Designing a nanobody against an EFTu-like domain

The target, a translation elongation factor EFTu-like domain-containing protein from the unclassified Parcubacteria group, poses a problem of mixed chemistry. Its site spreads over strands and loops where aromatic and aliphatic side chains lie among charged ones. A binder must cover the greasy surfaces while leaving the nearby charges either water or a polar partner.

Target sequence: MNHQAEFEIQDVFYIEGRGVVVAGKLLSGELKPGMGTEINGKTSGVKSIEVFNRKADALRAGESAGILLSDVKKEDVSRGTILSF

Starting nanobody sequence: QVQLVESGGGLVQAGGSLRLSCTASGRTVSSLAVAWFRQAPGKERDRVSAIEAGSDRTWYHDSVKGRFTISRDNAKNTVYLQMNSLKPEDTAVYYCAAGRFALSGDEDFYRYWGQGTQVTVSS

The predicted pose of the binder on its target:
Amino acid sequence: MNHQAEFEIQDVFYIEGRGVVVAGKLLSGELKPGMGTEINGKTSGVKSIEVFNRKADALRAGESAGILLSDVKKEDVSRGTILSF
Amino acid sequence: QVQLVESGGGLVQAGGSLRLSCTASGRTVSSLAVAWFRQAPGKERDRVSAIEAGSDRTWYHDSVKGRFTISRDNAKNTVYLQMNSLKPEDTAVYYCAAGRFALSGDEDFYRYWGQGTQVTVSS
């Protein structure tokens, strides 16, 4: 996986009907929907990036957002973890 | 560790005004995303307004745009909802809710909740 972005998880949510959202801050790089990360040996992708009341096409370093992740359980992610994409 | 206390609800005639207050303790209100939700009898609880943490960016549901104004007073650690031109359809219990992030209107994003204050608008 090409490490183009690092995201710090500051909170974790499960949204019924949508899935797992990790909220936090992008520490480096640029994050876009469709990028992938490995969590506990499984690939998880960015389904959407949510900022104040809207979806974003990209997240840049220093910005905060909620990231809807595919194929991950809430217990597989935790506060303080840095995800590499 | 954050407590929210709403006040300012009551009975008002259609066309009237009320100002709701949400006073926070445990953390400064400037570091919180704060939203007002409302729940009418038999209805889902829906977000009517929000203010972003660390900024003055605001959001309003279309049903209240132009009539309701959310604001923050950091000196009093309080968020207000000024409600003007009230309609019977605005009758509901109003809740103040807060979290670290002002994402969408899903209740699960808000970790802290007040007990609610009743607003009743008579025709």

All structures and binding effects described here are computed, not measured. Residues are numbered sequentially along each chain, without an antibody numbering scheme.

At the start, the binder's CDR2 loop gathers around target Phe52, while its CDR3 loop reaches across the strands bearing target Phe13, Ile15 and Val21. Each round mutates the parent, the best design so far, and is judged against it.

1. Arg57Asn changes a CDR2 arginine that rests against target Phe52, close to the like charge of target Arg54. The predicted effect on binding is neutral, and the parent stays. Asn57 still touches Phe52, and removing the apparent repulsion gains nothing evident, perhaps because water already screens it.

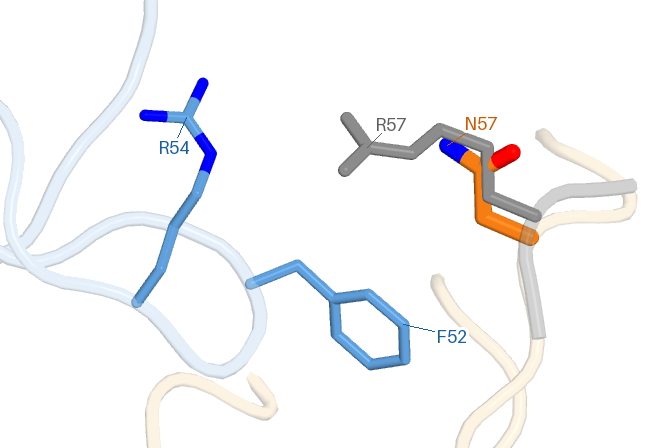
Arg57Asn beside target Phe52 and Arg54, with the old side chain gray, the new one orange and target residues blue. Only one of the repeated predictions is pictured each time, with dashes for its possible hydrogen bonds; the discussion ignores those that don't recur across predictions.

2. Phe109Tyr adds a hydroxyl to a CDR3 ring lying on target Phe13, Ile15 and Val21. Binding after this mutation is predicted to be stronger, and the variant becomes the parent. Tyr109 keeps those contacts and hydrogen bonds to target Glu50, as binder Ser104 now does too. Tyrosine probably suits this spot because it covers a hydrophobic patch while offering a donor to the carboxylate at its edge.

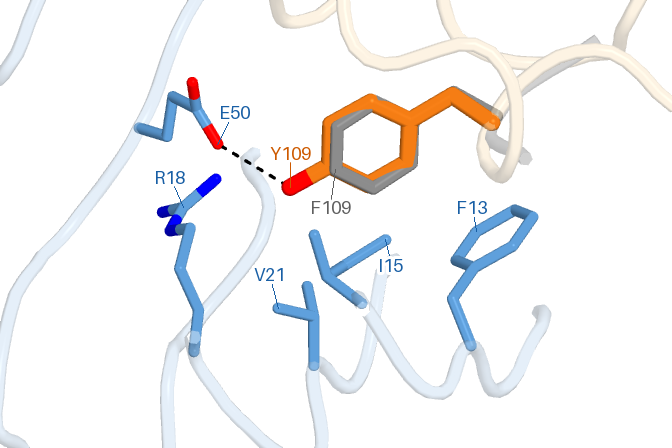
Phe109Tyr with target Phe13, Ile15, Arg18, Val21 and Glu50.

3. Glu52Asn shortens and neutralizes a CDR2 side chain that touches target Phe52. In simulations of the complex, the variant binds about as favorably as the parent, which is retained. Asn52 also meets the ring, suggesting that this contact does not need a negative charge.

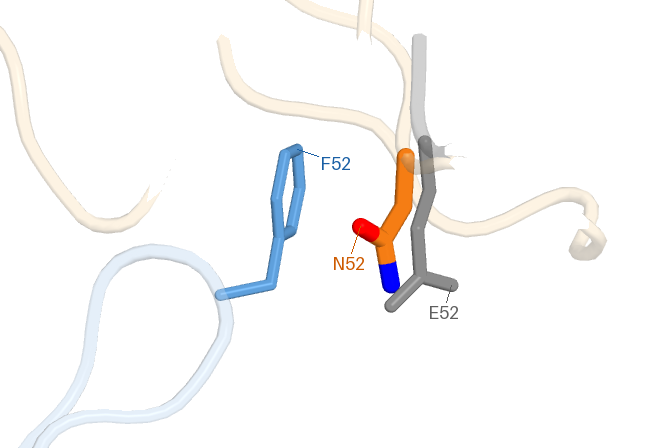
Glu52Asn beside target Phe52.

4. Ala102Tyr and Ser104Gly alter CDR3 together, where the alanine touches target Phe52 and the serine hydrogen bonds to target Glu50. Their predicted effect is strongly detrimental, and neither is kept. Tyr102 still contacts Phe52, but Gly104 only grazes target Asn53. The pose shifts, parting binder Trp59 from Phe52 and binder Leu103 from Glu50. Crowding by the new ring, the lost hydrogen bond or a looser backbone could each contribute.

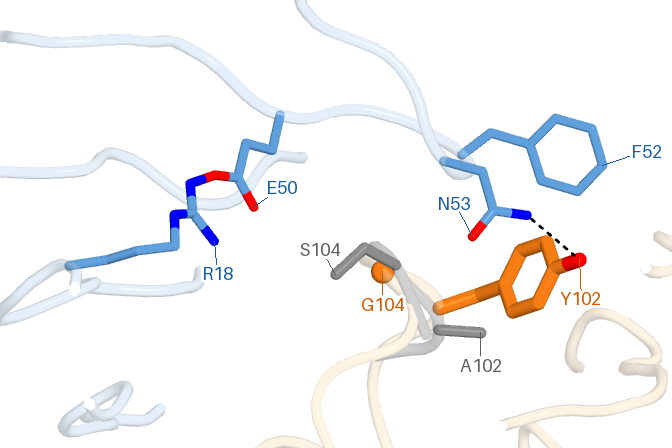
Ala102Tyr and Ser104Gly with target Arg18, Glu50, Phe52 and Asn53.

5. Glu52Met replaces the binder glutamate beside target Phe52 with a nonpolar chain. Predicted binding is weaker, so the parent stands. Met52 touches the same ring, and the contacts do not explain the loss. An aromatic neighbor is no guarantee that a greasier residue will help.

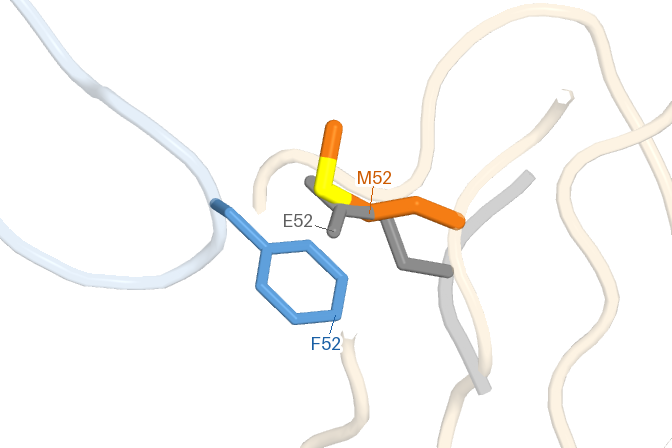
Glu52Met beside target Phe52.

6. Glu52Gln neutralizes that same neighbor of target Phe52, while Tyr109Gly removes the side chain spanning target Phe13, Ile15, Val21 and Glu50. The modelled variant binds far less favorably than the parent and is dropped. It has no reliable placement on the target, so new contacts cannot be read. Losing the ring is the likelier cause, although this pair does not separate the mutations.

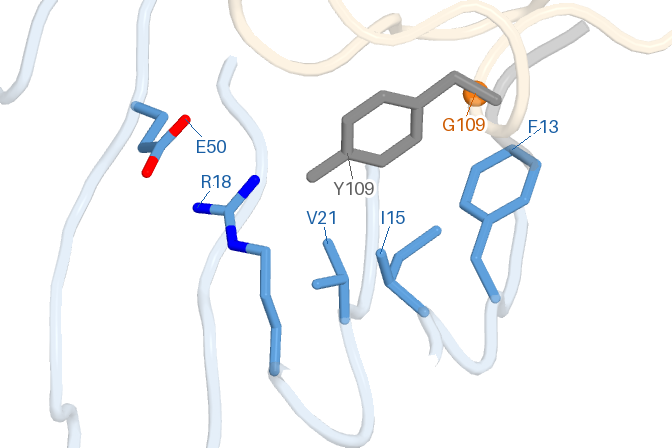
Tyr109Gly with target Phe13, Ile15, Arg18, Val21 and Glu50.

7. Tyr109Asn, made alone, puts a small amide in place of the ring that covers the target's hydrophobic patch and bonds to its Glu50. The computed effect is strongly detrimental, and Tyr109 stays. Again the binding geometry is uncertain. Asparagine can donate hydrogen bonds, but is probably too short and polar to do the tyrosine's work.

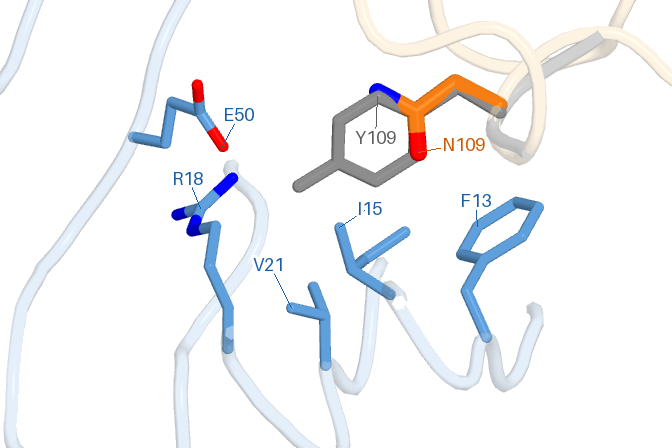
Tyr109Asn, laid onto the parent's pose, with target Phe13, Ile15, Arg18, Val21 and Glu50.

8. Ala50Asn enlarges a CDR2 residue that just brushes target Phe52, and Tyr109Ser trades the ring on target Phe13, Ile15, Val21 and Glu50 for a short alcohol. Binding is predicted to be much weaker, and both are discarded. No dependable arrangement of the complex emerges. The share due to Asn50 is unknown, but every variant lacking an aromatic ring at binder position 109 has fared badly.

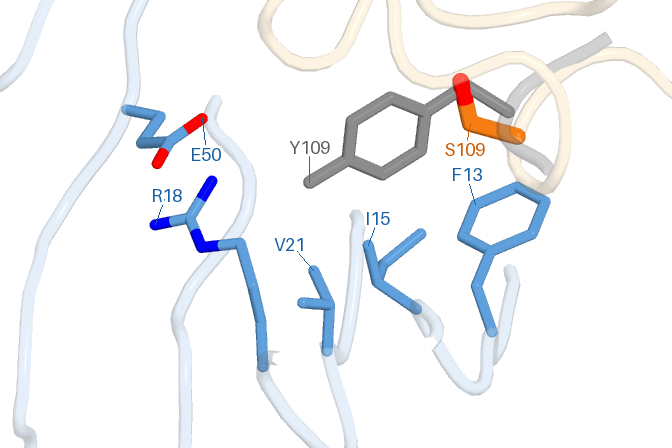
Tyr109Ser with target Phe13, Ile15, Arg18, Val21 and Glu50.

9. Arg100Val and Leu103Arg move a positive charge along CDR3. The arginine lightly touches target Gln10, while the leucine lies against target Glu50 and Val51 and shares a backbone hydrogen bond with target Asn53. In simulations, the variant binds far less favorably than the parent and is set aside. Its position on the target is unresolved. Arg103 may disturb the backbone pairing, but the loss of Arg100 could matter as well.

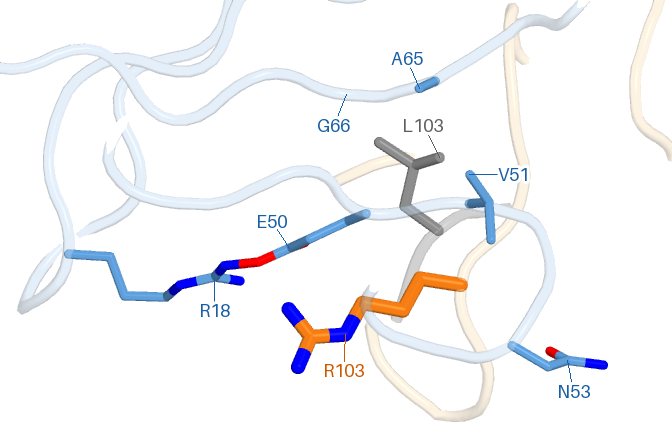
Leu103Arg with target Arg18, Glu50, Val51, Asn53, Ala65 and Gly66.

10. Trp59Ile replaces a CDR2 indole that leans on target Phe52 and Asn53. The predicted effect is detrimental, so Trp59 remains. Ile59 reaches both residues, but a small branched chain presumably covers them less fully than a broad, flat ring.

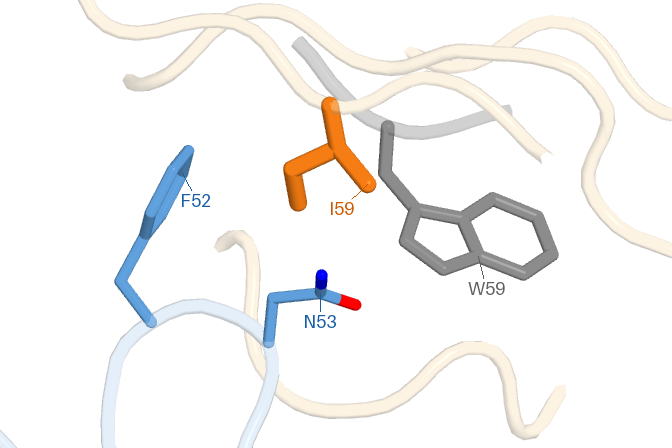
Trp59Ile beside target Phe52 and Asn53.

11. Asp108Asn neutralizes a CDR3 residue that hydrogen bonds to the backbone of target Glu16. Predicted binding is about the same, and the parent is unchanged. Asn108 only skims target Phe13, Tyr14 and Ile15, and binder Asp106 loses its salt bridge to target Arg18. These polar links may be worth little more than the contacts with water that they replace.

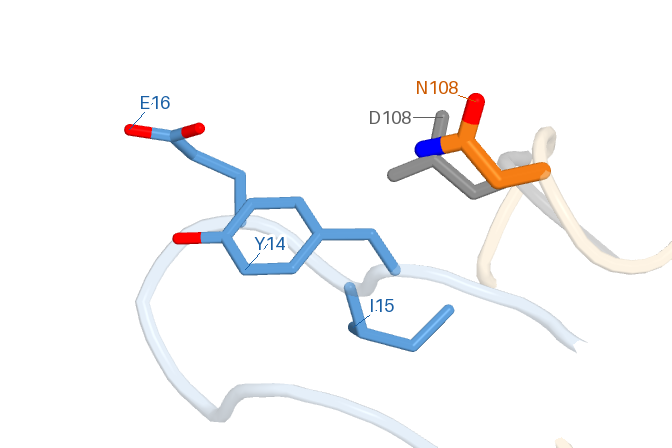
Asp108Asn with target Tyr14, Ile15 and Glu16.

12. Arg57Asn returns, now with Asp108Ala. In the parent, the arginine contacts target Phe52 and the aspartate bonds to the backbone of target Glu16. The modelled variant binds more favorably, and both mutations are carried forward. Asn57 stays against Phe52, while Ala108 makes only glancing contact with target Phe13, Tyr14 and Ile15. Removing a carboxylate beside hydrophobic residues may lower the cost of shedding water. However, Ala108 is untested alone and Arg57Asn was neutral in a different parent, so the credit belongs to the pair.

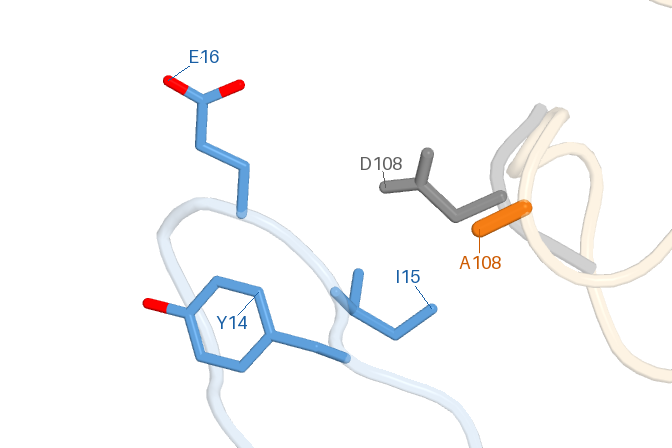
Asp108Ala with target Tyr14, Ile15 and Glu16.

13. Ala102Trp swaps the binder methyl group touching target Phe52 for an indole. The computed effect is strongly detrimental, and Ala102 is retained. Trp102 contacts Phe52 but finds no additional partner. The space probably suits only a small side chain, which would also fit round 4.

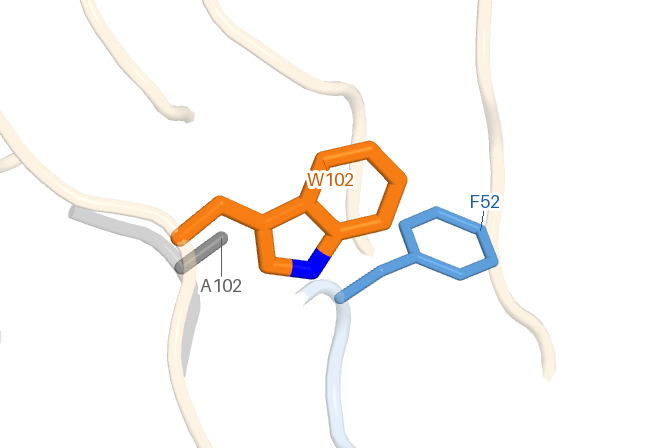
Ala102Trp beside target Phe52.

14. Arg100Tyr replaces an arginine that, in this parent, lies along target Gln10 and hydrogen bonds to it. Binding is predicted to be much weaker, so the arginine stays. Tyr100 rests against target Asp11 instead. The lost hydrogen bond may be responsible, along with the removal of a positive charge near that acidic residue.

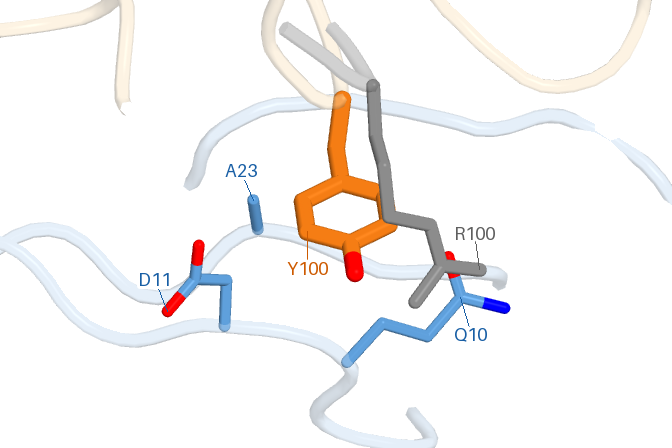
Arg100Tyr with target Gln10, Asp11 and Ala23.

15. Asp106Gln puts a longer, neutral side chain at a CDR3 position touching target Ile15. In simulations, the variant binds about as favorably as the parent and is not adopted. Gln106 keeps the Ile15 contact, while binder Ala50 loses touch with target Phe52. The charge at binder position 106 appears dispensable.

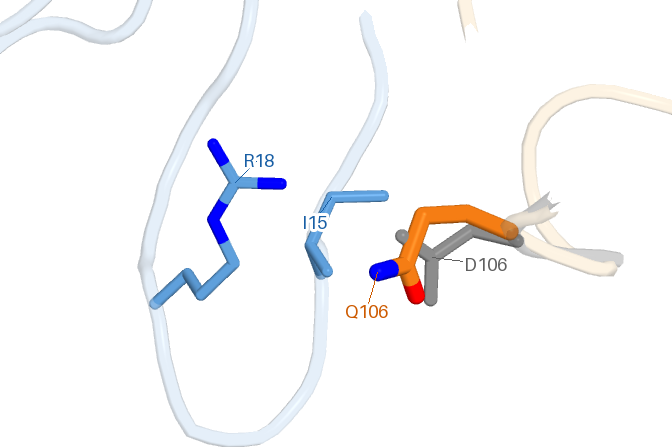
Asp106Gln beside target Ile15 and Arg18.

16. Asp106Tyr replaces the same aspartate on target Ile15 with an aromatic ring. The predicted effect is favorable, and this variant becomes the parent. Tyr106 lies against both Ile15 and target Arg18, and binder Arg111 gains contact with target Phe13. Since glutamine removed the charge without benefit, the gain probably comes from the ring, whose face suits both aliphatic chains and arginine.

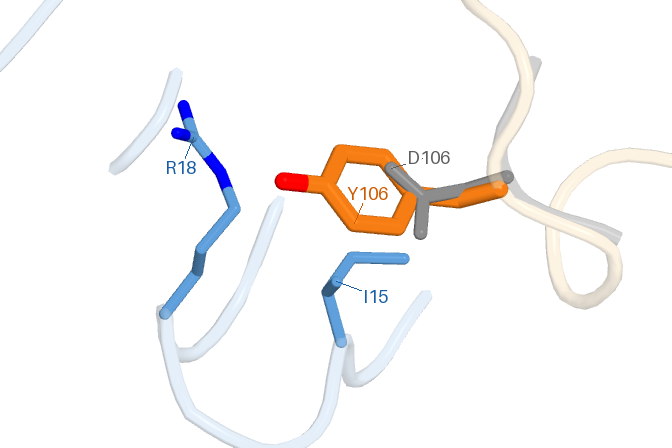
Asp106Tyr beside target Ile15 and Arg18.

17. Ser30Arg adds a charge in CDR1, where the serine has no lasting contact with the target. Predicted binding is about the same, and Ser30 stays. Arg30 finds no steady partner either. Binder Arg100 loses its hydrogen bond to target Gln10 at no evident cost, suggesting that this bond alone does not explain round 14.

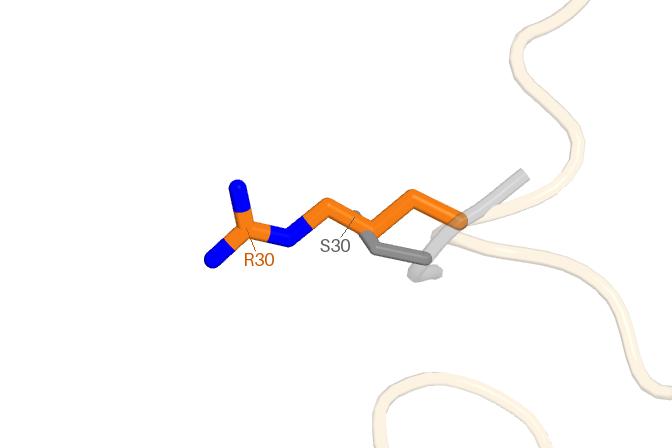
Ser30Arg, with no target residue close enough to be drawn.

18. Ala102Ile puts a branched side chain in place of the methyl against target Phe52. The modelled variant binds less favorably than the parent and is rejected. Ile102 retains the contact, so crowding is again an inference, though it fits a milder penalty than that of the larger tryptophan.

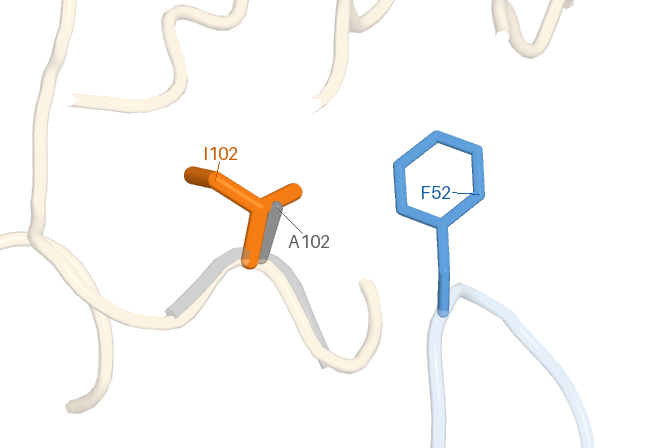
Ala102Ile beside target Phe52.

The best design is the one from round 16, carrying Arg57Asn, Asp106Tyr, Asp108Ala and Phe109Tyr. It is predicted to bind far better than the starting nanobody, with moderate confidence in the modelled interface.

Final sequence: QVQLVESGGGLVQAGGSLRLSCTASGRTVSSLAVAWFRQAPGKERDRVSAIEAGSDNTWYHDSVKGRFTISRDNAKNTVYLQMNSLKPEDTAVYYCAAGRFALSGYEAYYRYWGQGTQVTVSS

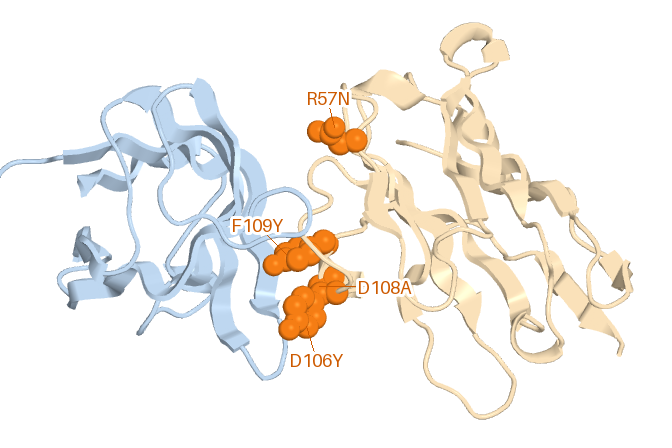
The whole final complex, with the target pale blue, the binder pale orange and the side chains that differ from the start as orange spheres.

Against this target, the predictions favor aromatic CDR3 side chains over the hydrophobic strands. Binder Tyr109 covers target Phe13, Ile15 and Val21 while bonding to Glu50, and binder Tyr106 extends that cover to target Arg18. Alanine at binder position 108 is favored together with asparagine at 57. Around target Phe52, the preferred binder residues are a broad Trp59 and a small Ala102, with glutamate or asparagine at position 52. Binder Arg100 is best kept near target Gln10.

Other modelled contacts are never tested singly: binder Phe101 on the strands, binder Leu103 and Arg47 hydrogen bonding to target Asn53, and binder Arg111 in a salt bridge with target Asp11. The changes the predictions argue against in the binder are losing the ring at 109, adding bulk at 102, and placing tyrosine at 100, isoleucine at 59 or methionine at 52.